# Mutational analysis of a nanobody designed against an IS200/IS605 transposase

The starting design is a nanobody modelled on a bacterial IS200/IS605 family transposase. All structures and binding effects described here are computed predictions, not experimental findings.

Target sequence: MDENTHDWRTGRHVVYELHAHIVFVTKYRRKVMTPRVAKLLEETFGEVCERFECELEEFETDKDHAHLLVAYPPKTQLSTLVMSLKTNSSKRVREQDWPEVRQALRGDHFWSPSYCIVSCGGAPLEIVREYIRDQQKPNRKYRRKTNE

Starting nanobody: QVQLVESGGGSVQAGGSLRLSCAASGSISSLGVVGWFRQAPGKEREGVAALFIVFEIAYYANSVKGRFTVSLDNAKNTVYLQMNSLKPEDTALYYCAAQRRIPGDSSTARGNVYWGQGTQVTVSA

Predicted complex (target, then binder):
């Protein structure tokens, strides 16, 4: 089996793969989640997740917060992943110098220092996952995709 | 460990309102998410609403959006489900359940789900 396939190792994803729901809020709940900010956040989070051997499975934003559903191996230090997600995304968004972000931040940090992580596999989180999947339907996501 | 006790169920006519309570025995601030569920006879249990405690961010099933509201009272260690414009199809046994937050530095945290015993809601035509 080559290193780019896991067909006989799909048990590794079933057996070893964990899922966490991670929530970040913007500093002071500033409403800065415009379509272009959300798009850049999603791209950045996906890249960081890949570097940590994780997968960004679901992503949604609303005005002042972001929801990430992340698949990760059990050995992942979630605090390190969160730090990297926040640092890289904040840096990339600030580099764009978009007026809606610059005016709202007023020189302060993009993210609040707090975050929330809940392990998946519990019934309460399935309600959240159903909501996130509904947000990603074409009529809900047409602002983020040109051909929907 | 966390114990959850539901209350506030009862019988109402269609169009009426009820407020359910989910009281936690421990500090509710240690929970990550609280969910409300319901199960009608002969049907599978379904999720109704969820609340992320730390940020008070709420999520709803499509069948209850606009009619139900979930909220938190930290001082009373209680999550509420306000149910308005009730319909006969809302008749069910309602449960709350909770999961703890994962500390970012934990390597062994298992997300236990804590369940309440349920409270009956009956909506007559």
């Amino acid at each position: 089996m080559d290193e780019n396939t896991h067909d006989w190792r799909t048990g590794r994803h079933v057996v070893y793969e964990l899922h966490a729901h991670i929530v970040f809020v913007t500093k002071y709940r500033r409403k800065v989640m415009t379509p272009r900010v959300a798009k850049l956040l999603e791209e950045t989070f996906g890249e960081v997740c890949e570097r940590f051997e994780c997968e960004l499975e679901e992503f949604e934003t609303d005005k002042d917060h972001a929801h990430l559903l992340v698949a990760y191996p059990p050995k992942t230090q979630l605090s390190t992943l969160v730090m990297s997600l926040k640092t890289n995304s904040s840096k990339r968004v600030r580099e764009q110098d978009w007026p809606e972000v610059r005016q709202a931040l007023r020189g302060d940090h993009f993210w609040s220092p707090s975050y929330c992580i809940v392990s998946c596999g519990g019934a309460p989180l399935e309600i959240v996952r159903e909501y996130i999947r509904d947000q990603q339907k074409p009529n809900r996501k047409y602002r983020r995709k040109t051909n929907e | 460990q966390v114990q959850l006790v539901e209350s506030g169920g009862g019988s109402v006519q269609a169009g009426g309102s009820l407020r359910l309570s989910c009281a936690a025995s421990g500090s509710i601030s240690s929970l990550g998410v609280v969910g409300w569920f319901r199960q009608a006879p002969g049907k599978e249990r379904e999720g109704v609403a969820a609340l992320f405690i730390v940020f008070e961010i709420a999520y709803y099933a499509n069948s209850v959006k606009g009619r139900f509201t979930v909220s938190l009272d930290n001082a009373k260690n209680t999550v509420y489900l306000q149910m308005n414009s009730l319909k006969p199809e809302d008749t069910a046994l309602y449960y709350c359940a909770a999961q703890r937050r994962i500390p970012g530095d934990s390597s062994t945290a298992r997300g236990n789900v804590y369940w309440g015993q349920g409270t009956q809601v009956t909506v007559s035509a």

Numbering is sequential along each chain, without antibody conventions. The nanobody's CDR2 residues Phe52, Phe55 and Ile57 cover target strands bearing Val23, Val25, His65 and Cys116, while its Tyr59 reaches target His67, Val128 and Tyr131. Nanobody Val33, Phe37, Ala50 and Trp115 lie along the target helix that begins at Ala123. In CDR3, Ile102 pairs its backbone with target Ile117.

Mutations are always in the nanobody. Each candidate is compared with the parent sequence, the best design up to that point.

## 1. G104P + D105S

With G104P + D105S in CDR3, predicted binding is improved. Pro104 keeps the glycine's backbone hydrogen bonding to target Ser79 and adds nonpolar contact with Ser79 and Tyr115. Ser105 makes no lasting contact. Proline may also stiffen the loop, although the two effects cannot be separated. This candidate becomes the parent sequence.

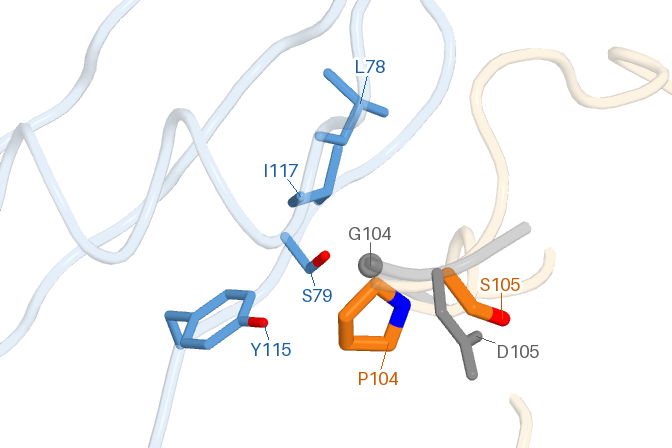
G104P + D105S near target Ser79 and Tyr115, with old side chains gray, new ones orange and target residues blue. Each close-up shows one of several predicted models, with close polar atoms joined by dashes; a bond that most other predictions lack is treated as absent in the text.

## 2. Y59P + V113Y

The predicted effect of Y59P + V113Y is strongly negative, and the nanobody cannot be placed reliably. In the parent, Tyr59 hydrogen-bonds to target His65 and His67, which a proline side chain cannot do. Tyrosine may also be too large where Val113 meets target Gly122 and Pro124.

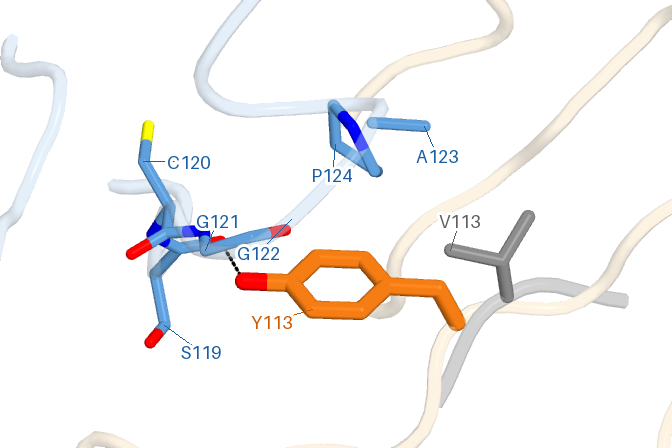
V113Y beside target Gly122, Ala123 and Pro124.

## 3. V34A + F55L + Y59I

V34A + F55L + Y59I greatly reduces predicted binding, and the nanobody shifts. Leu55 largely preserves the phenylalanine's nonpolar contacts, and position 34 was already peripheral. Ile59 touches only target Tyr131, so the lost histidine hydrogen bonds are a plausible cause.

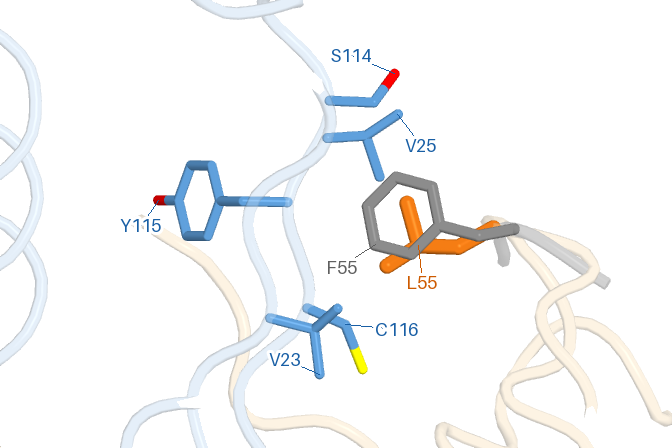
F55L among target Val23, Val25 and Tyr115.

## 4. V54Q + F55Y + Y59D

V54Q + F55Y + Y59D is predicted to be very harmful and leaves the binding geometry uncertain. It adds polarity near target Val23 and Val25 and replaces the Tyr59 ring with a short carboxylate, both plausibly unsuited to these surfaces.

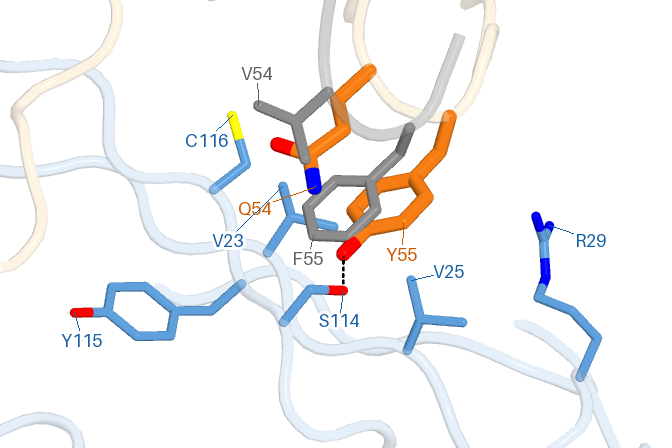
F55Y and V54Q near target Val23, Val25 and Ser114.

## 5. Y59T + A97F

For Y59T + A97F, predicted binding falls sharply. Thr59 hydrogen-bonds to target Tyr131 but no longer engages the histidines, and Phe97 finds no stable partner. The nanobody moves, losing contacts with target Pro124 and Ile127.

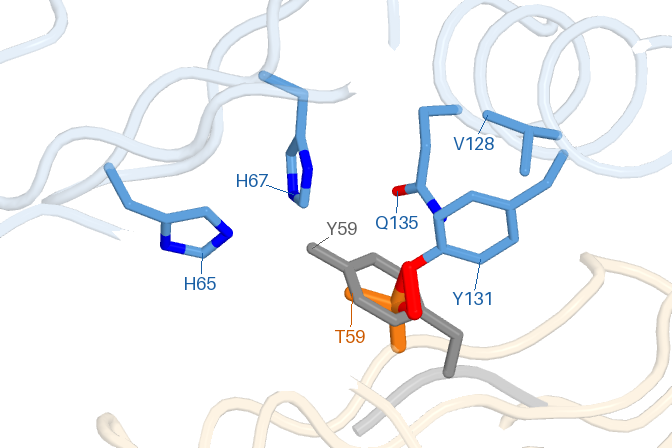
Y59T facing target His65, His67 and Tyr131.

## 6. Y59T + I102Y

Y59T + I102Y has a large negative predicted effect, with a displaced nanobody. Thr59 reaches only target Tyr131. Tyr102 keeps the backbone pairing with target Ile117 but gives up Val118 and Ser119, suggesting that the ring fits less well than isoleucine.

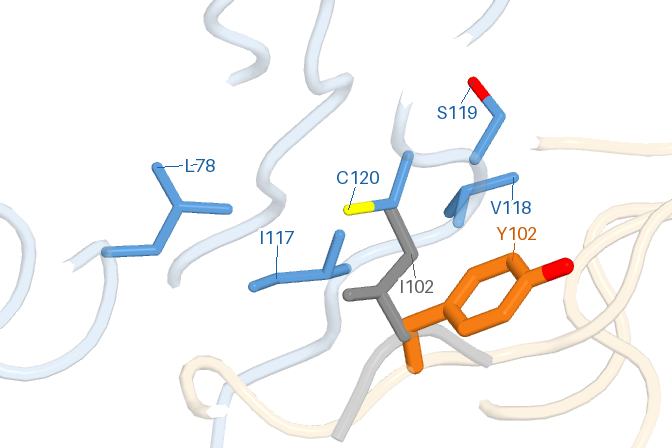
I102Y beside target Ile117, Val118 and Ser119.

## 7. I57W + R101Y + S106T

After I57W + R101Y + S106T, predicted binding is much reduced and no dependable complex emerges. Of these positions, only Ile57 makes substantial contact in the parent, against target His65. Tryptophan may crowd that site, but this is conjecture.

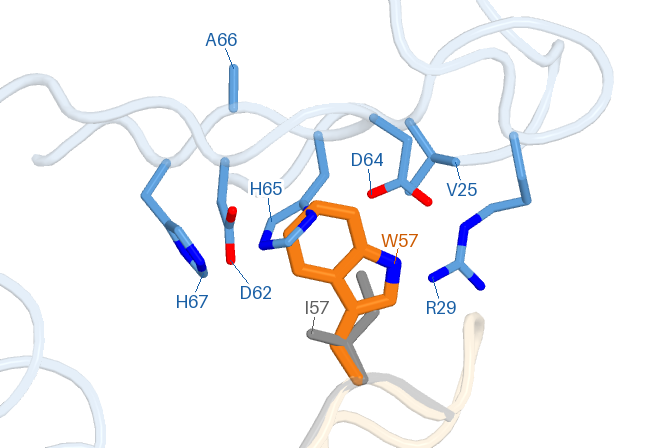
I57W, overlaid on the parent pose, near target Arg29 and His65.

## 8. V33I + F52I + G111S

V33I + F52I + G111S is predicted to be helpful. In CDR1, the longer Ile33 retains target Val118, Pro124 and Leu125 and extends to Val128. Ile52 gives up target His21 and Val128 but holds Val23 and Cys116, while Ser111 only grazes the target. The two isoleucines may share this hydrophobic surface more comfortably. All three mutations enter the parent sequence.

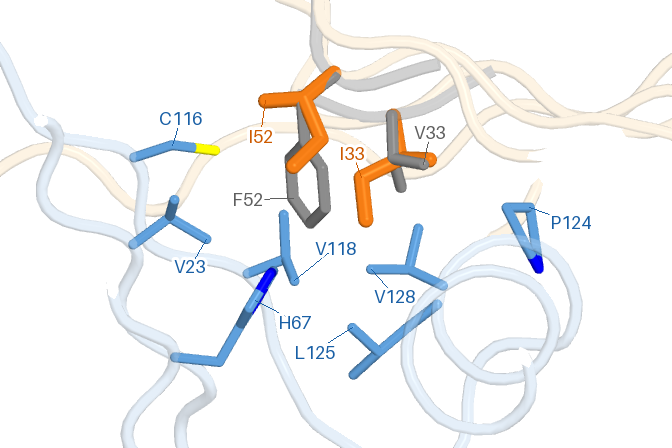
F52I and V33I around target Val23, Val118 and Val128.

## 9. V54A + F55V + R100G

The predicted effect of V54A + F55V + R100G is positive. Val55 loses target Val23 but keeps Val25, Ser114, Tyr115 and a backbone hydrogen bond to Arg29. Positions 54 and 100 remain marginal. Nanobody Ile52 regains target Val128, and Ser107 and Ser111 gain hydrogen bonds to target Pro74 and Ser119, respectively. Smaller side chains may let the loops settle. This combination is carried forward.

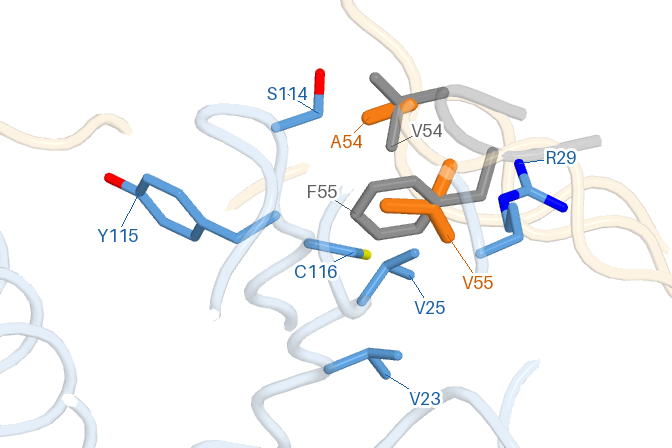
F55V and V54A near target Val25, Ser114 and Tyr115.

## 10. I102L + P104K + S107N

I102L + P104K + S107N leaves predicted binding essentially unchanged. Leu102 keeps the isoleucine's contacts apart from target Leu78, and Asn107 reproduces the serine's hydrogen bonds to target Tyr72, Pro74 and Thr76. Pro104 makes only slight contact in this parent, so the unengaged lysine probably costs little. The parent is retained.

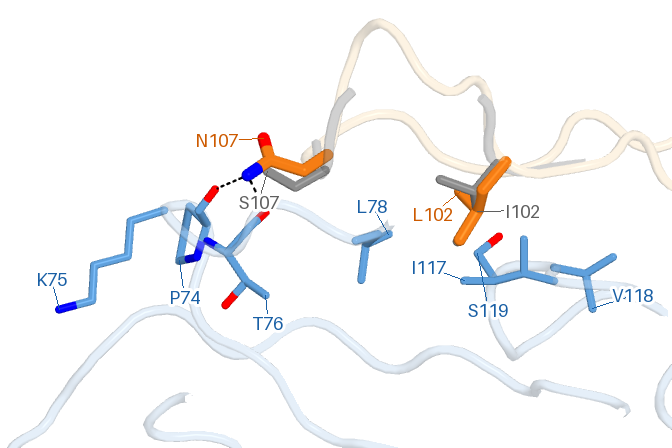
I102L and S107N near target Pro74, Thr76 and Ile117.

## 11. I57R + S107V

With I57R + S107V, predicted binding is severely reduced and the placement becomes unreliable. Valine lacks the hydroxyl that Ser107 offers the backbone of target Pro74 and Thr76. Arg57 would bring positive charge near target His65 and Arg29. Either could contribute.

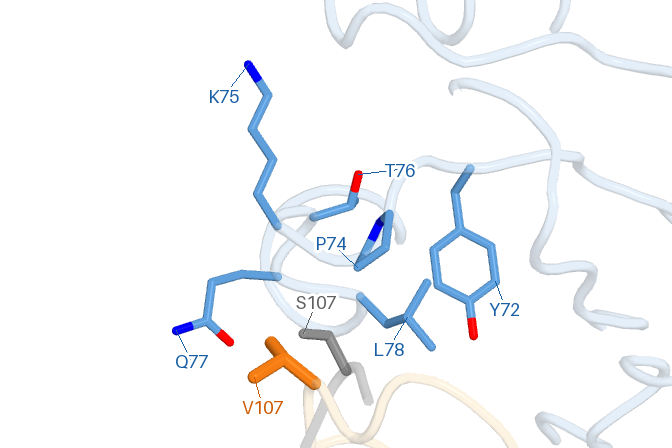
S107V beside target Tyr72, Pro74 and Thr76.

## 12. G32M + Y59H

G32M + Y59H is predicted to be highly harmful, with no trustworthy arrangement to inspect. Histidine is aromatic and polar but may be too short to span the target histidines and helix as Tyr59 does. Met32 adds bulk where glycine skims target Cys116 and Val118.

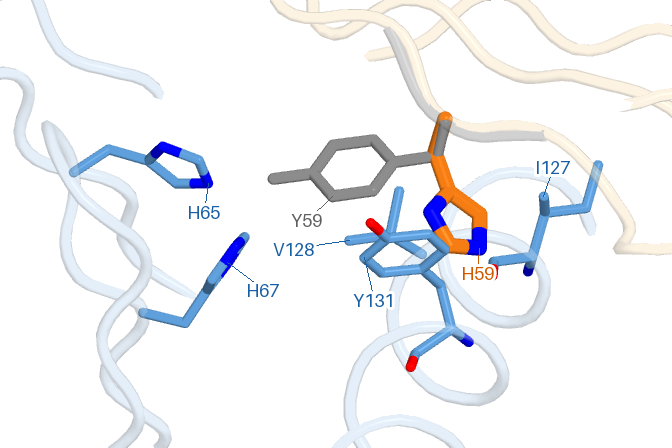
Y59H, overlaid on the parent pose, near target His65, His67 and Tyr131.

## 13. R101K + I102T + V113I

R101K + I102T + V113I lowers predicted binding substantially. Thr102 gains a hydrogen bond to target Ser119 but loses nonpolar contact with it and with Leu78. Ile113 trades target Pro124 for Gly122, and Lys101 stays peripheral. Renewed contacts from nanobody Pro104 apparently do not compensate.

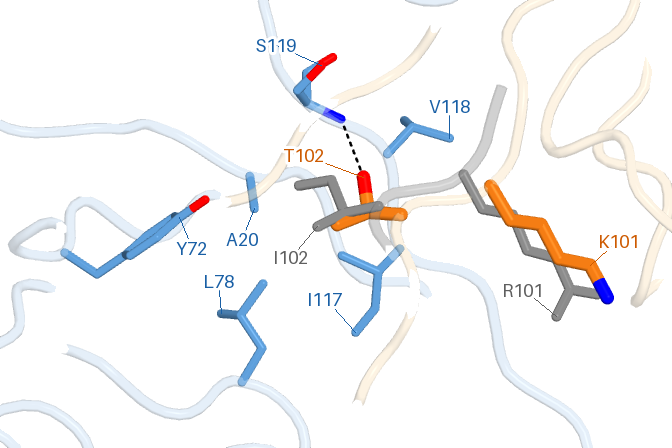
I102T and R101K near target Leu78, Ile117 and Ser119.

## 14. I102T + P104L

The predicted effect of I102T + P104L is negative. Thr102 again exchanges contact with target Leu78 for hydrogen bonding to Ser119. Although Leu104 now rests against target Leu78, Ser79 and Ile117, this seems not to replace a hydrophobic residue at 102.

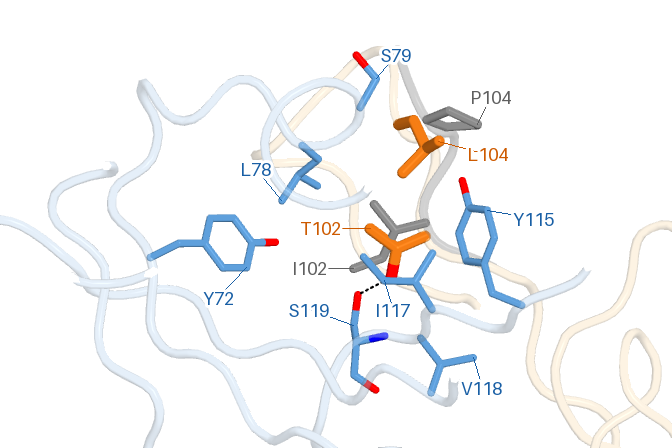
I102T and P104L near target Leu78, Ser79 and Ile117.

## 15. A50L + A54W + V55A

A50L + A54W + V55A has a strongly negative predicted effect, and the complex is poorly defined. Leucine may crowd target Ile127, against which Ala50 sits. Tryptophan adds bulk near target Ser114, while Ala55 offers less surface to target Val25.

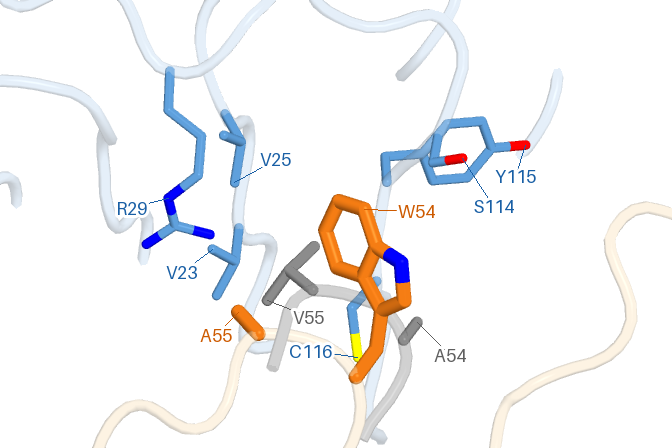
A54W and V55A near target Val25, Ser114 and Tyr115.

## 16. I52Y + G100R + S106I

For I52Y + G100R + S106I, predicted binding is greatly reduced. Tyr52 contacts the same target residues as isoleucine, and positions 100 and 106 stay marginal. Nanobody Ser111 loses its hydrogen bonds to target Ser119, but the contacts do not clearly explain so large a drop.

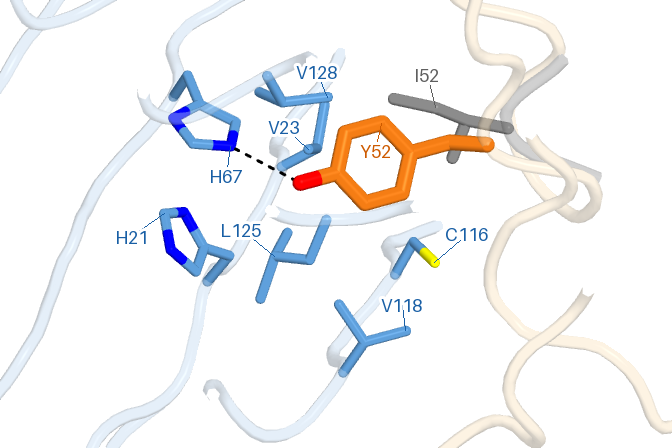
I52Y among target Val23, Cys116 and Val128.

## 17. E56L + Y59E + I102N

E56L + Y59E + I102N is predicted to be very harmful. Glu59 retains only target Val128, and Asn102 hydrogen-bonds to target Ser119 while losing Leu78. A new backbone hydrogen bond from Leu56 to target Arg29 seems insufficient to offset these losses.

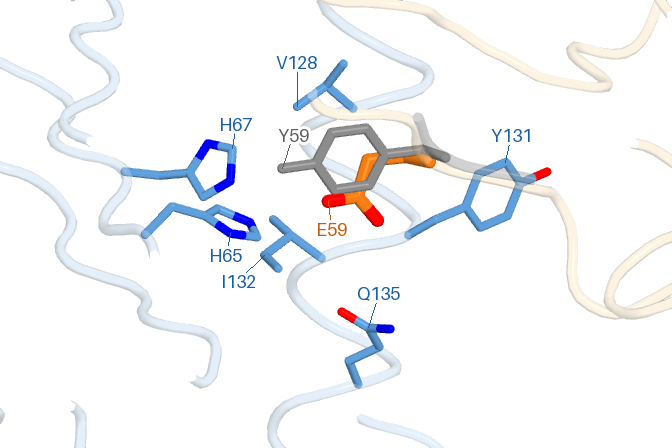
Y59E facing target His65, His67 and Val128.

## Final design and interface preferences

The best design is candidate 9, which carries V33I + F52I + V54A + F55V + R100G + G104P + D105S + G111S. Its interface is modelled with confidence, and its predicted binding is far better than that of the starting design.

Final nanobody: QVQLVESGGGSVQAGGSLRLSCAASGSISSLGIVGWFRQAPGKEREGVAALIIAVEIAYYANSVKGRFTVSLDNAKNTVYLQMNSLKPEDTALYYCAAQGRIPPSSSTARSNVYWGQGTQVTVSA

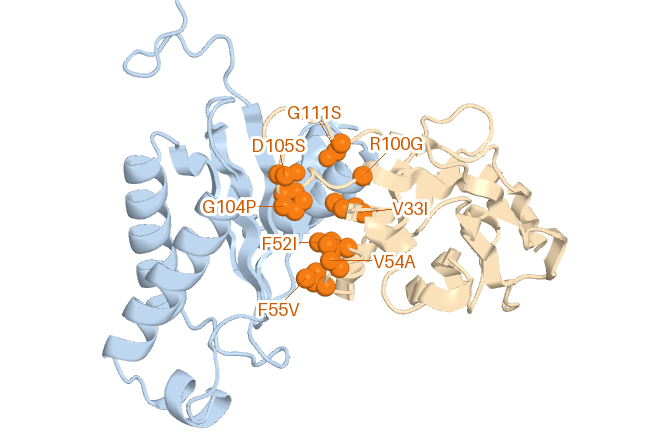
The final complex, with the target pale blue, the nanobody pale orange and side chains that differ from the start as orange spheres.

Because mutations were always combined, preferences at single positions are inferences. The predictions favor tyrosine at nanobody position 59, where it both hydrogen-bonds to the target histidines and covers Val128 and Tyr131. Every candidate replacing it fares far worse. They also favor isoleucine or leucine at 102, paired with the target's Ile117 strand.

Medium-sized aliphatic residues at nanobody positions 33, 52, 55 and 57 suit the target's strand and helix surface, while Phe37, Ala50, Gln99, Val113 and Trp115 meet the start of the helix. Serine or asparagine at 107, and serine at 111, supply hydrogen bonds to the target backbone. The predictions argue against polar residues at 102, added bulk at 50, 54 or 57, and a nonpolar side chain at 107.